A tryptophan, its broad aromatic ring carried on a helix, was the most distinctive residue of the site considered here. It belonged to the target, a peptidase from Mycobacteriaceae, or possibly one domain of it.

Target sequence: MRRLARFNKYVTNPLQRLWASRLPYMAVIEHTGRKSGKAYRTPVMAFVDAKAISVVLNYGEKSDWVRNVQAAGNAGVVHRGKRYHLTKPRIIPATDQKARLVASLAPRV

The starting design was a helical minibinder of 78 residues: KTFEKRFEIAYLERIFKIFEEYGVSDDEIFDKLEIAYKYGMKKAREYKKENGGNASKAEIKALVEKVAAEAKKLLFGQ

Predicted starting complex, target first:
């Protein structure tokens, strides 16, 4: 079963997992494991405009994807089926609202 | 906005709140979100078929709370 599930991962169209990027107020963060070097995808609730993204940090600042993005200083973002390059990530600490990761976006070809 | 879009937005907001409450990890959130989304949109389509697409804001809110509670049971046994 585990070998089949792993095989299924490589056989299954990986673009199907980007379906979440097409949902309103959602994005998929593409990030690299800071220790493993492996690529990961994480769906998030986010506000995206032409030049910026603001991502809700449901678990605060310590989730793996947040730490990976901060360590690299960049990430991929897929939103509404379009790809962006995320740079200059910074954390806005929680106050009376949840913490956020905010960053600059540039379109990718 | 169509009925489905109005439901979808509110429903996903509630689902992410449930995921926060249950401590859903980065490793499992994508799979759980897919299950919750498919379930919720199925129930929304069934509601529209039975009741039409002109639900009020209050009716959307009530449906979201009901369906999100059902999805929570499906995912966490609660």
């Amino acid at each position: 079963m585990r070998r089949l599930a792993r095989f299924n991962k490589y056989v299954t169209n990986p673009l199907q997992r980007l379906w979440a990027s097409r949902l309103p107020y959602m994005a998929v963060i593409e990030h690299t494991g800071r220790k493993s070097g492996k690529a990961y995808r994480t769906p998030v609730m986010a506000f995206v405009d032409a030049k910026a993204i603001s991502v809700v940090l449901n678990y605060g600042e310590k989730s793996d994807w947040v730490r990976n993005v901060q360590a690299a200083g960049n990430a991929g973002v897929v939103h509404r089926g379009k790809r962006y390059h995320l740079t200059k990530p910074r954390i806005i600490p929680a106050t009376d609202q949840k913490a956020r990761l905010v960053a600059s976006l540039a379109p990718r070809v | 906005k169509t009925f489905e879009k109005r439901f979808e937005i509110a429903y996903l907001e509630r689902i992410f709140k449930i995921f926060e409450e249950y401590g859903v990890s980065d490793d499992e959130i994508f799979d759980k979100l897919e299950i919750a989304y498919k379930y919720g949109m199925k129930k929304a389509r069934e509601y529209k078929k039975e009741n039409g697409g002109n639900a009020s804001k209050a009716e959307i809110k009530a449906l979201v709370e009901k369906v999100a509670a059902e999805a929570k049971k499906l995912l966490f046994g609660q």

All structures were computed, and the effect of each substitution was inferred from those models rather than measured. Each round made one substitution in the parent, meaning the best design up to that point. The starting design could not be placed on the target with confidence.

In round 1, F16V gave a binder predicted to be inferior. The substitution traded a large aromatic ring in the binder's first helix for a small branched side chain. Neither version had a reliable placement, so no particular contact could be blamed, and the starting design remained the parent.

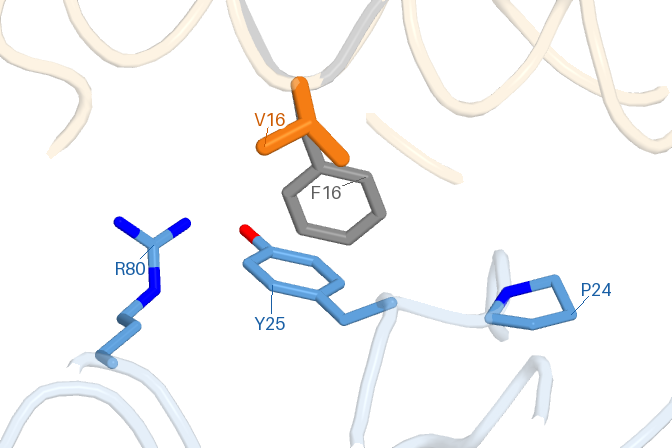
F16V near target Pro24, Tyr25 and Arg80, with the parent overlaid on the variant's pose, the old side chain gray, the new one orange and target residues blue. Throughout, dashed lines are the polar contacts of just the one model drawn; the text goes by what most predictions agree on, which may be fewer bonds.

Under L12H, in round 2, predicted binding was impaired. A polar ring replaced a hydrophobic side chain one turn earlier in the same helix. The result hinted that nonpolar character mattered here, but the complex was too uncertain to show why.

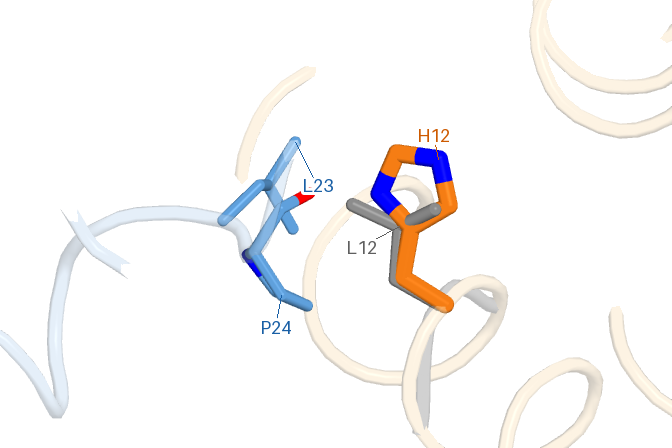
L12H near target Leu23 and Pro24, with the parent overlaid on the variant's pose.

Round 3 tried E20D, which left the binder about as potent as the parent in the prediction. Aspartate kept the negative charge at this first-helix position on a side chain one carbon shorter. The placement stayed unresolved, and the substitution was not kept.

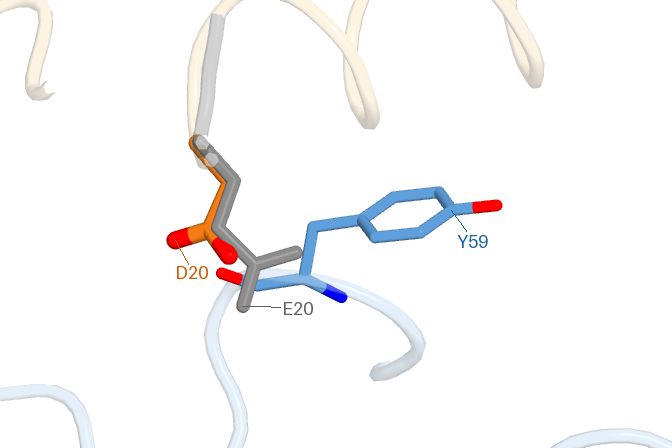
E20D near target Tyr59, with the parent overlaid on the variant's pose.

With E20L installed in round 4, the design was expected to be a poorer binder. Leucine removed the charge while retaining considerable bulk. There were no trustworthy contacts to interpret, but simply making this position hydrophobic was evidently not enough.

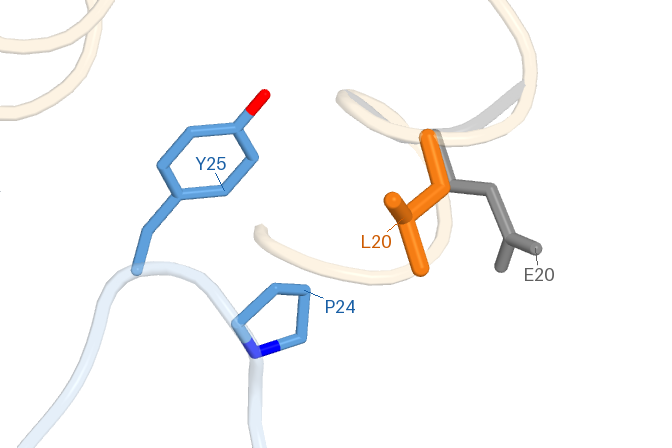
E20L near target Pro24 and Tyr25, with the parent overlaid on the variant's pose.

Modelled binding under G23W, in round 5, was weakened. Binder Gly23 lay in the loop between the first two helices. Glycine permits backbone angles that other residues resist, so tryptophan may have strained the turn, although no dependable complex was available to support that idea.

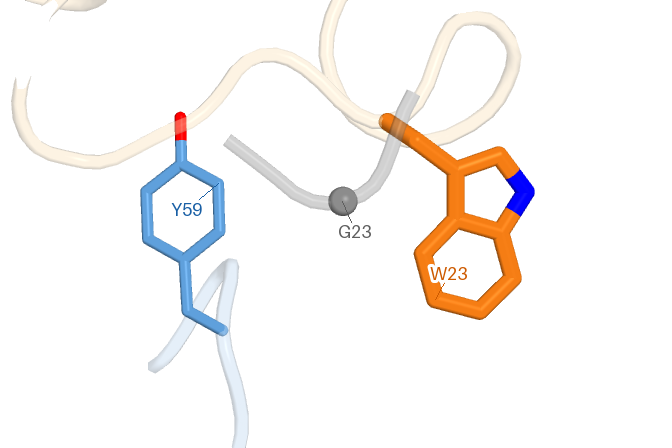
G23W shown with target Tyr59.

In round 6, E34I lowered the binder's predicted potency. Isoleucine removed a charge from the second helix and added a branch next to the backbone, which helices accommodate less readily. With the pose still unsettled, the cause remained open.

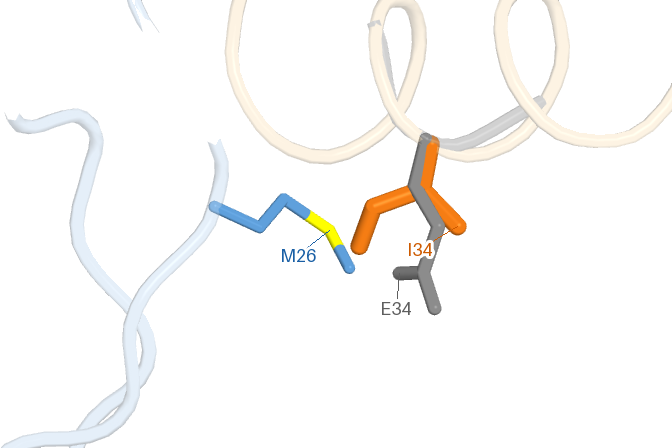
E34I near target Met26, with the parent overlaid on the variant's pose.

Round 7 installed I9S, and the model judged the result an inferior binder. Small, polar serine offered much less hydrophobic surface than the isoleucine of the first helix. That loss may have mattered, but neither design was placed well enough to tell.

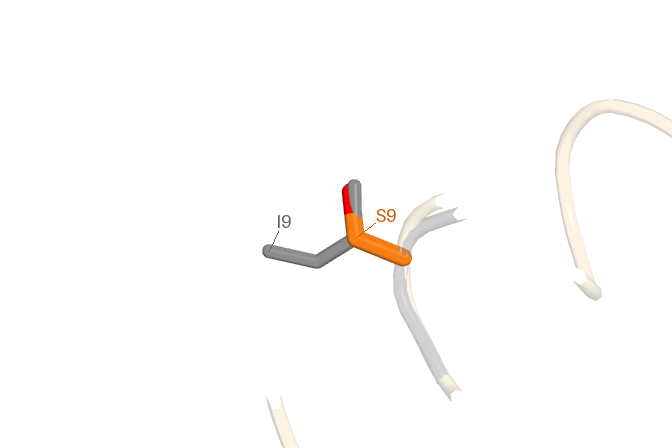
I9S, with the parent overlaid on the variant's pose and no target residue near enough to draw.

Under F30Q, in round 8, computed binding declined. An aromatic ring in the binder's second helix became a flexible polar amide. Again no reliable contacts explained the outcome, and the starting design stayed the parent.

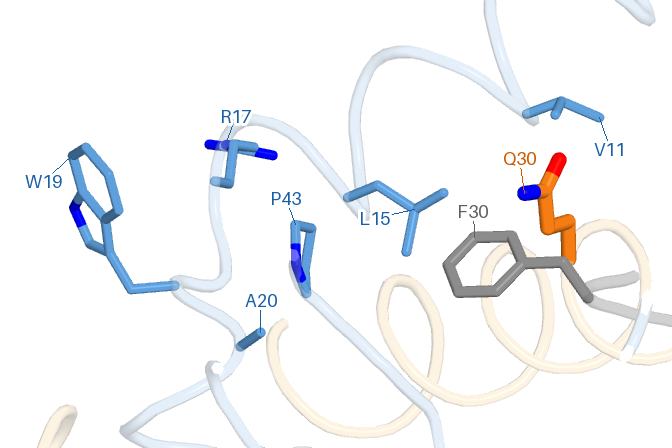
F30Q shown with target residues including Arg17, Trp19, Ala20 and Pro43.

In round 9, V24L rendered the binder far more potent in the prediction, and the variant became the parent. The design now had a credible placement, yet binder Leu24, in the loop, made no consistent contact with the target. The benefit was therefore probably indirect: the longer side chain may have settled the loop or the packing of the helices on either side.

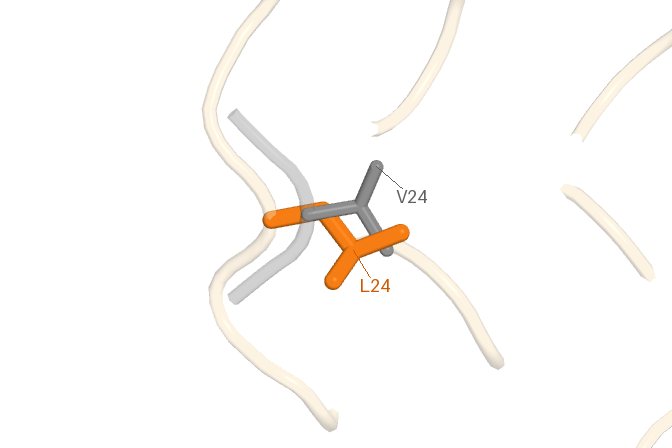
V24L, with the parent overlaid on the variant's pose and no target residue within drawing range.

With E34L added in round 10, the design was predicted to be a far inferior binder. In the parent, binder Glu34 rested against target Trp19, whereas the variant lost its defined placement. Glutamate can lay its methylene groups on a ring while leaving its charged tip in water. Both leucine and, earlier, isoleucine fared worse, suggesting that an aromatic neighbour did not by itself call for a branched hydrophobic residue.

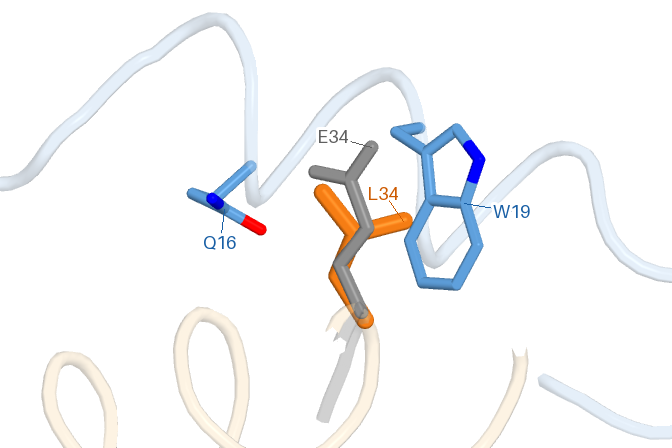
E34L near target Gln16 and Trp19, with the variant overlaid on the parent's pose.

Round 11 repeated F30Q, now alongside Leu24, and predicted binding was severely impaired. This time the parent showed what was at stake: binder Phe30 nestled among target Arg17, Ala20, Val28, Arg41 and Pro43. With glutamine, no convincing complex formed in the model, presumably because a polar amide could not replace the ring's broad nonpolar surface.

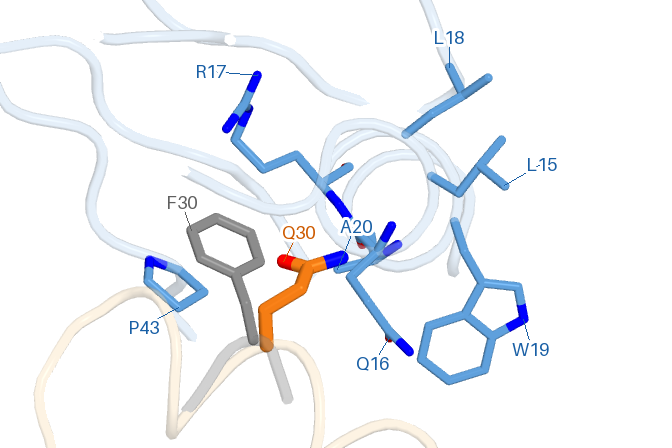
F30Q near target residues including Gln16, Arg17, Ala20 and Pro43, with the variant overlaid on the parent's pose.

In round 12, E20A greatly raised the binder's expected potency and was carried forward with V24L. Binder Ala20 lay against target Asn58 and Tyr59, just as the glutamate had. The difference appeared nearby, where the backbones of binder Phe19 and Leu24 gained hydrogen bonds to target Tyr59. A small side chain plausibly let the backbone approach the tyrosine. This would also fit the lack of benefit from the larger aspartate and leucine, although those were tried in a different parent.

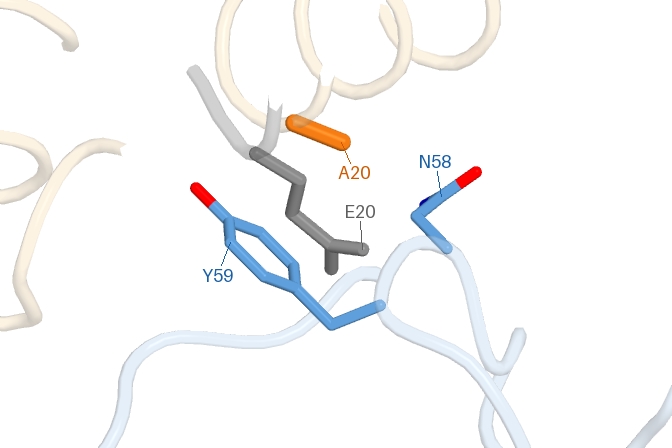
E20A shown with target Asn58 and Tyr59.

Round 13 installed F16Y, giving a binder modelled as far poorer. Binder Phe16 had packed against target Met26, Val44 and Met45. Tyrosine kept those contacts, reached target Asn58 and Tyr59, and formed a hydrogen bond to the backbone of target Pro43. However, the bonds from the binder backbone to target Tyr59 disappeared. Accommodating the hydroxyl apparently shifted the binder, so that a local gain cost more elsewhere.

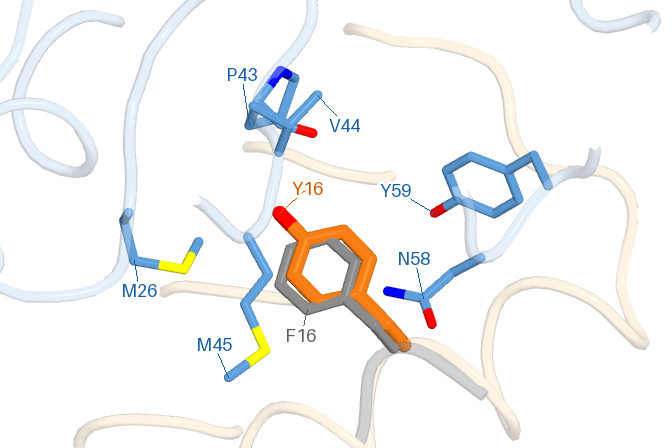
F16Y shown with target Met26, Pro43, Val44, Met45, Asn58 and Tyr59.

Under I9M, in round 14, predicted binding was reduced. Both side chains touched target Tyr25 and Phe47, so the contacts alone did not explain the difference. Taken with the earlier serine result, it suggested that these aromatic rings suited a compact hydrophobic partner better than a flexible or polar one.

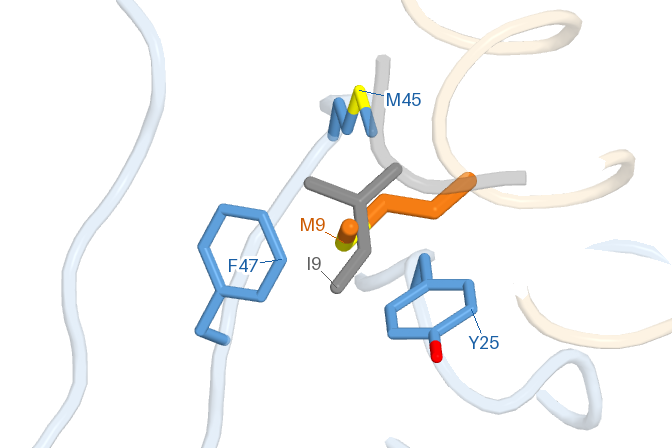
I9M shown with target Tyr25, Met45 and Phe47.

In round 15, D26R made the binder far less potent in the model. Binder Asp26, at the start of the second helix, had formed a hydrogen bond to target Thr42 and sat against both that residue and Pro43. The arginine variant could not be positioned reliably. Length and charge changed together, and either could have disrupted this short polar contact.

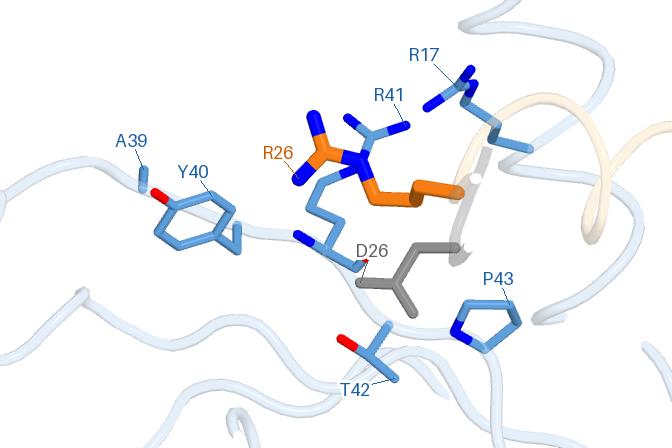
D26R near target residues including Arg17, Arg41, Thr42 and Pro43, with the variant overlaid on the parent's pose.

With K17D in place in round 16, the design was predicted to be a superior binder, and the substitution joined V24L+E20A in the parent. Lys17, in the binder's first helix, had only grazed target Asn58. Aspartate formed a hydrogen bond to it and a salt bridge with target Lys98, so replacing a like charge with an opposite one probably explained the gain. Elsewhere, binder Phe16 picked up target Pro43, while binder Phe30 lost touch with target Arg41.

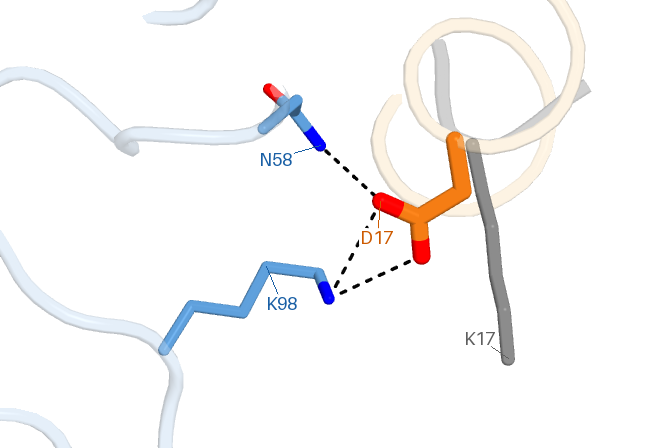
K17D shown with target Asn58 and Lys98.

Computed binding under F30I, in round 17, fell sharply. Binder Phe30 had contacted target Thr12, Gln16, Arg17, Ala20, Val28 and Pro43, of which isoleucine retained only Arg17 and Pro43. Binder Phe16 also lost its contact with target Pro43. Since both polar glutamine and hydrophobic isoleucine fell short, the position seemed to need the size and flat shape of the ring.

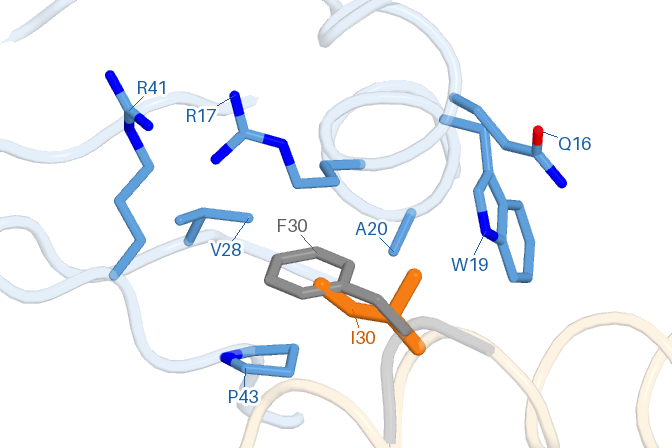
F30I shown with target residues including Gln16, Arg17, Ala20, Val28 and Pro43.

In round 18, L12F left the binder less potent than the parent, as modelled. Leucine and phenylalanine both leaned on target Met45, so the larger residue found no new partner, and the contacts gave no clear cause. Histidine had also fared worse here, which suggested that an aliphatic side chain fitted better than a rigid ring.

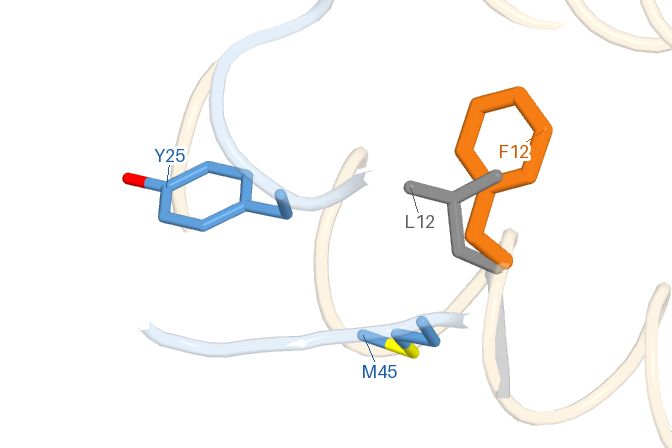
L12F shown with target Tyr25 and Met45.

Round 19 installed D27F, and the predicted result was an inferior binder. Asp27, in the binder's second helix, had only brushed target Tyr10 and Thr12, whereas phenylalanine packed against target Lys9, Val11 and Thr12. The added contact did not account for the decline. Perhaps this edge of the interface suited a small, hydrated side chain better.

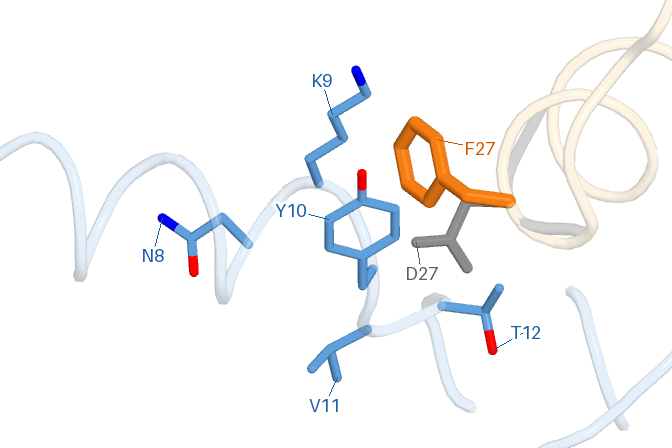
D27F shown with target Asn8, Lys9, Tyr10, Val11 and Thr12.

The best design overall carried K17D+E20A+V24L. It was predicted to bind far better than the starting design, through a confidently modelled interface.

Final sequence: KTFEKRFEIAYLERIFDIFAEYGLSDDEIFDKLEIAYKYGMKKAREYKKENGGNASKAEIKALVEKVAAEAKKLLFGQ

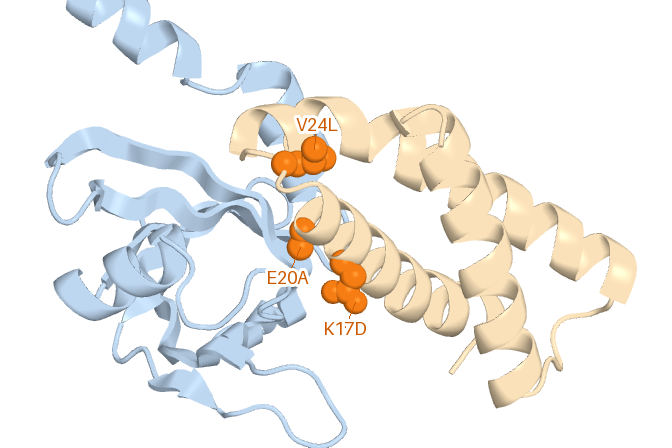
The whole final complex, with the target pale blue, the binder pale orange and the side chains of K17D+E20A+V24L as orange spheres.

The predictions favored a binder that covered the target's nonpolar surface with two helices, each anchored by a phenylalanine. Binder Phe16 lay on target Met26, Pro43, Val44, Met45 and Asn58, while binder Phe30 fitted among target residues including Arg17, Ala20, Val28 and Pro43. Aliphatic side chains supported them, with binder Ile9 against target Tyr25 and Phe47, and binder Leu12 against target Met45. Target Trp19 was met by binder Leu33, Glu34 and Tyr37, although only Glu34 of these was varied.

Around that core, the predictions favored short acidic side chains: binder Asp17 for target Asn58 and Lys98, and binder Asp26 for target Thr42. They also favored leucine at binder position 24 and a small alanine at position 20, a combination in which the binder backbone formed hydrogen bonds to target Tyr59. They argued against shrinking either phenylalanine, adding a hydroxyl to Phe16, or replacing Ile9 with a polar or more flexible residue. Also disfavored in the binder were rings at positions 12, 23 and 27, arginine at 26, and branched hydrophobic side chains at 34.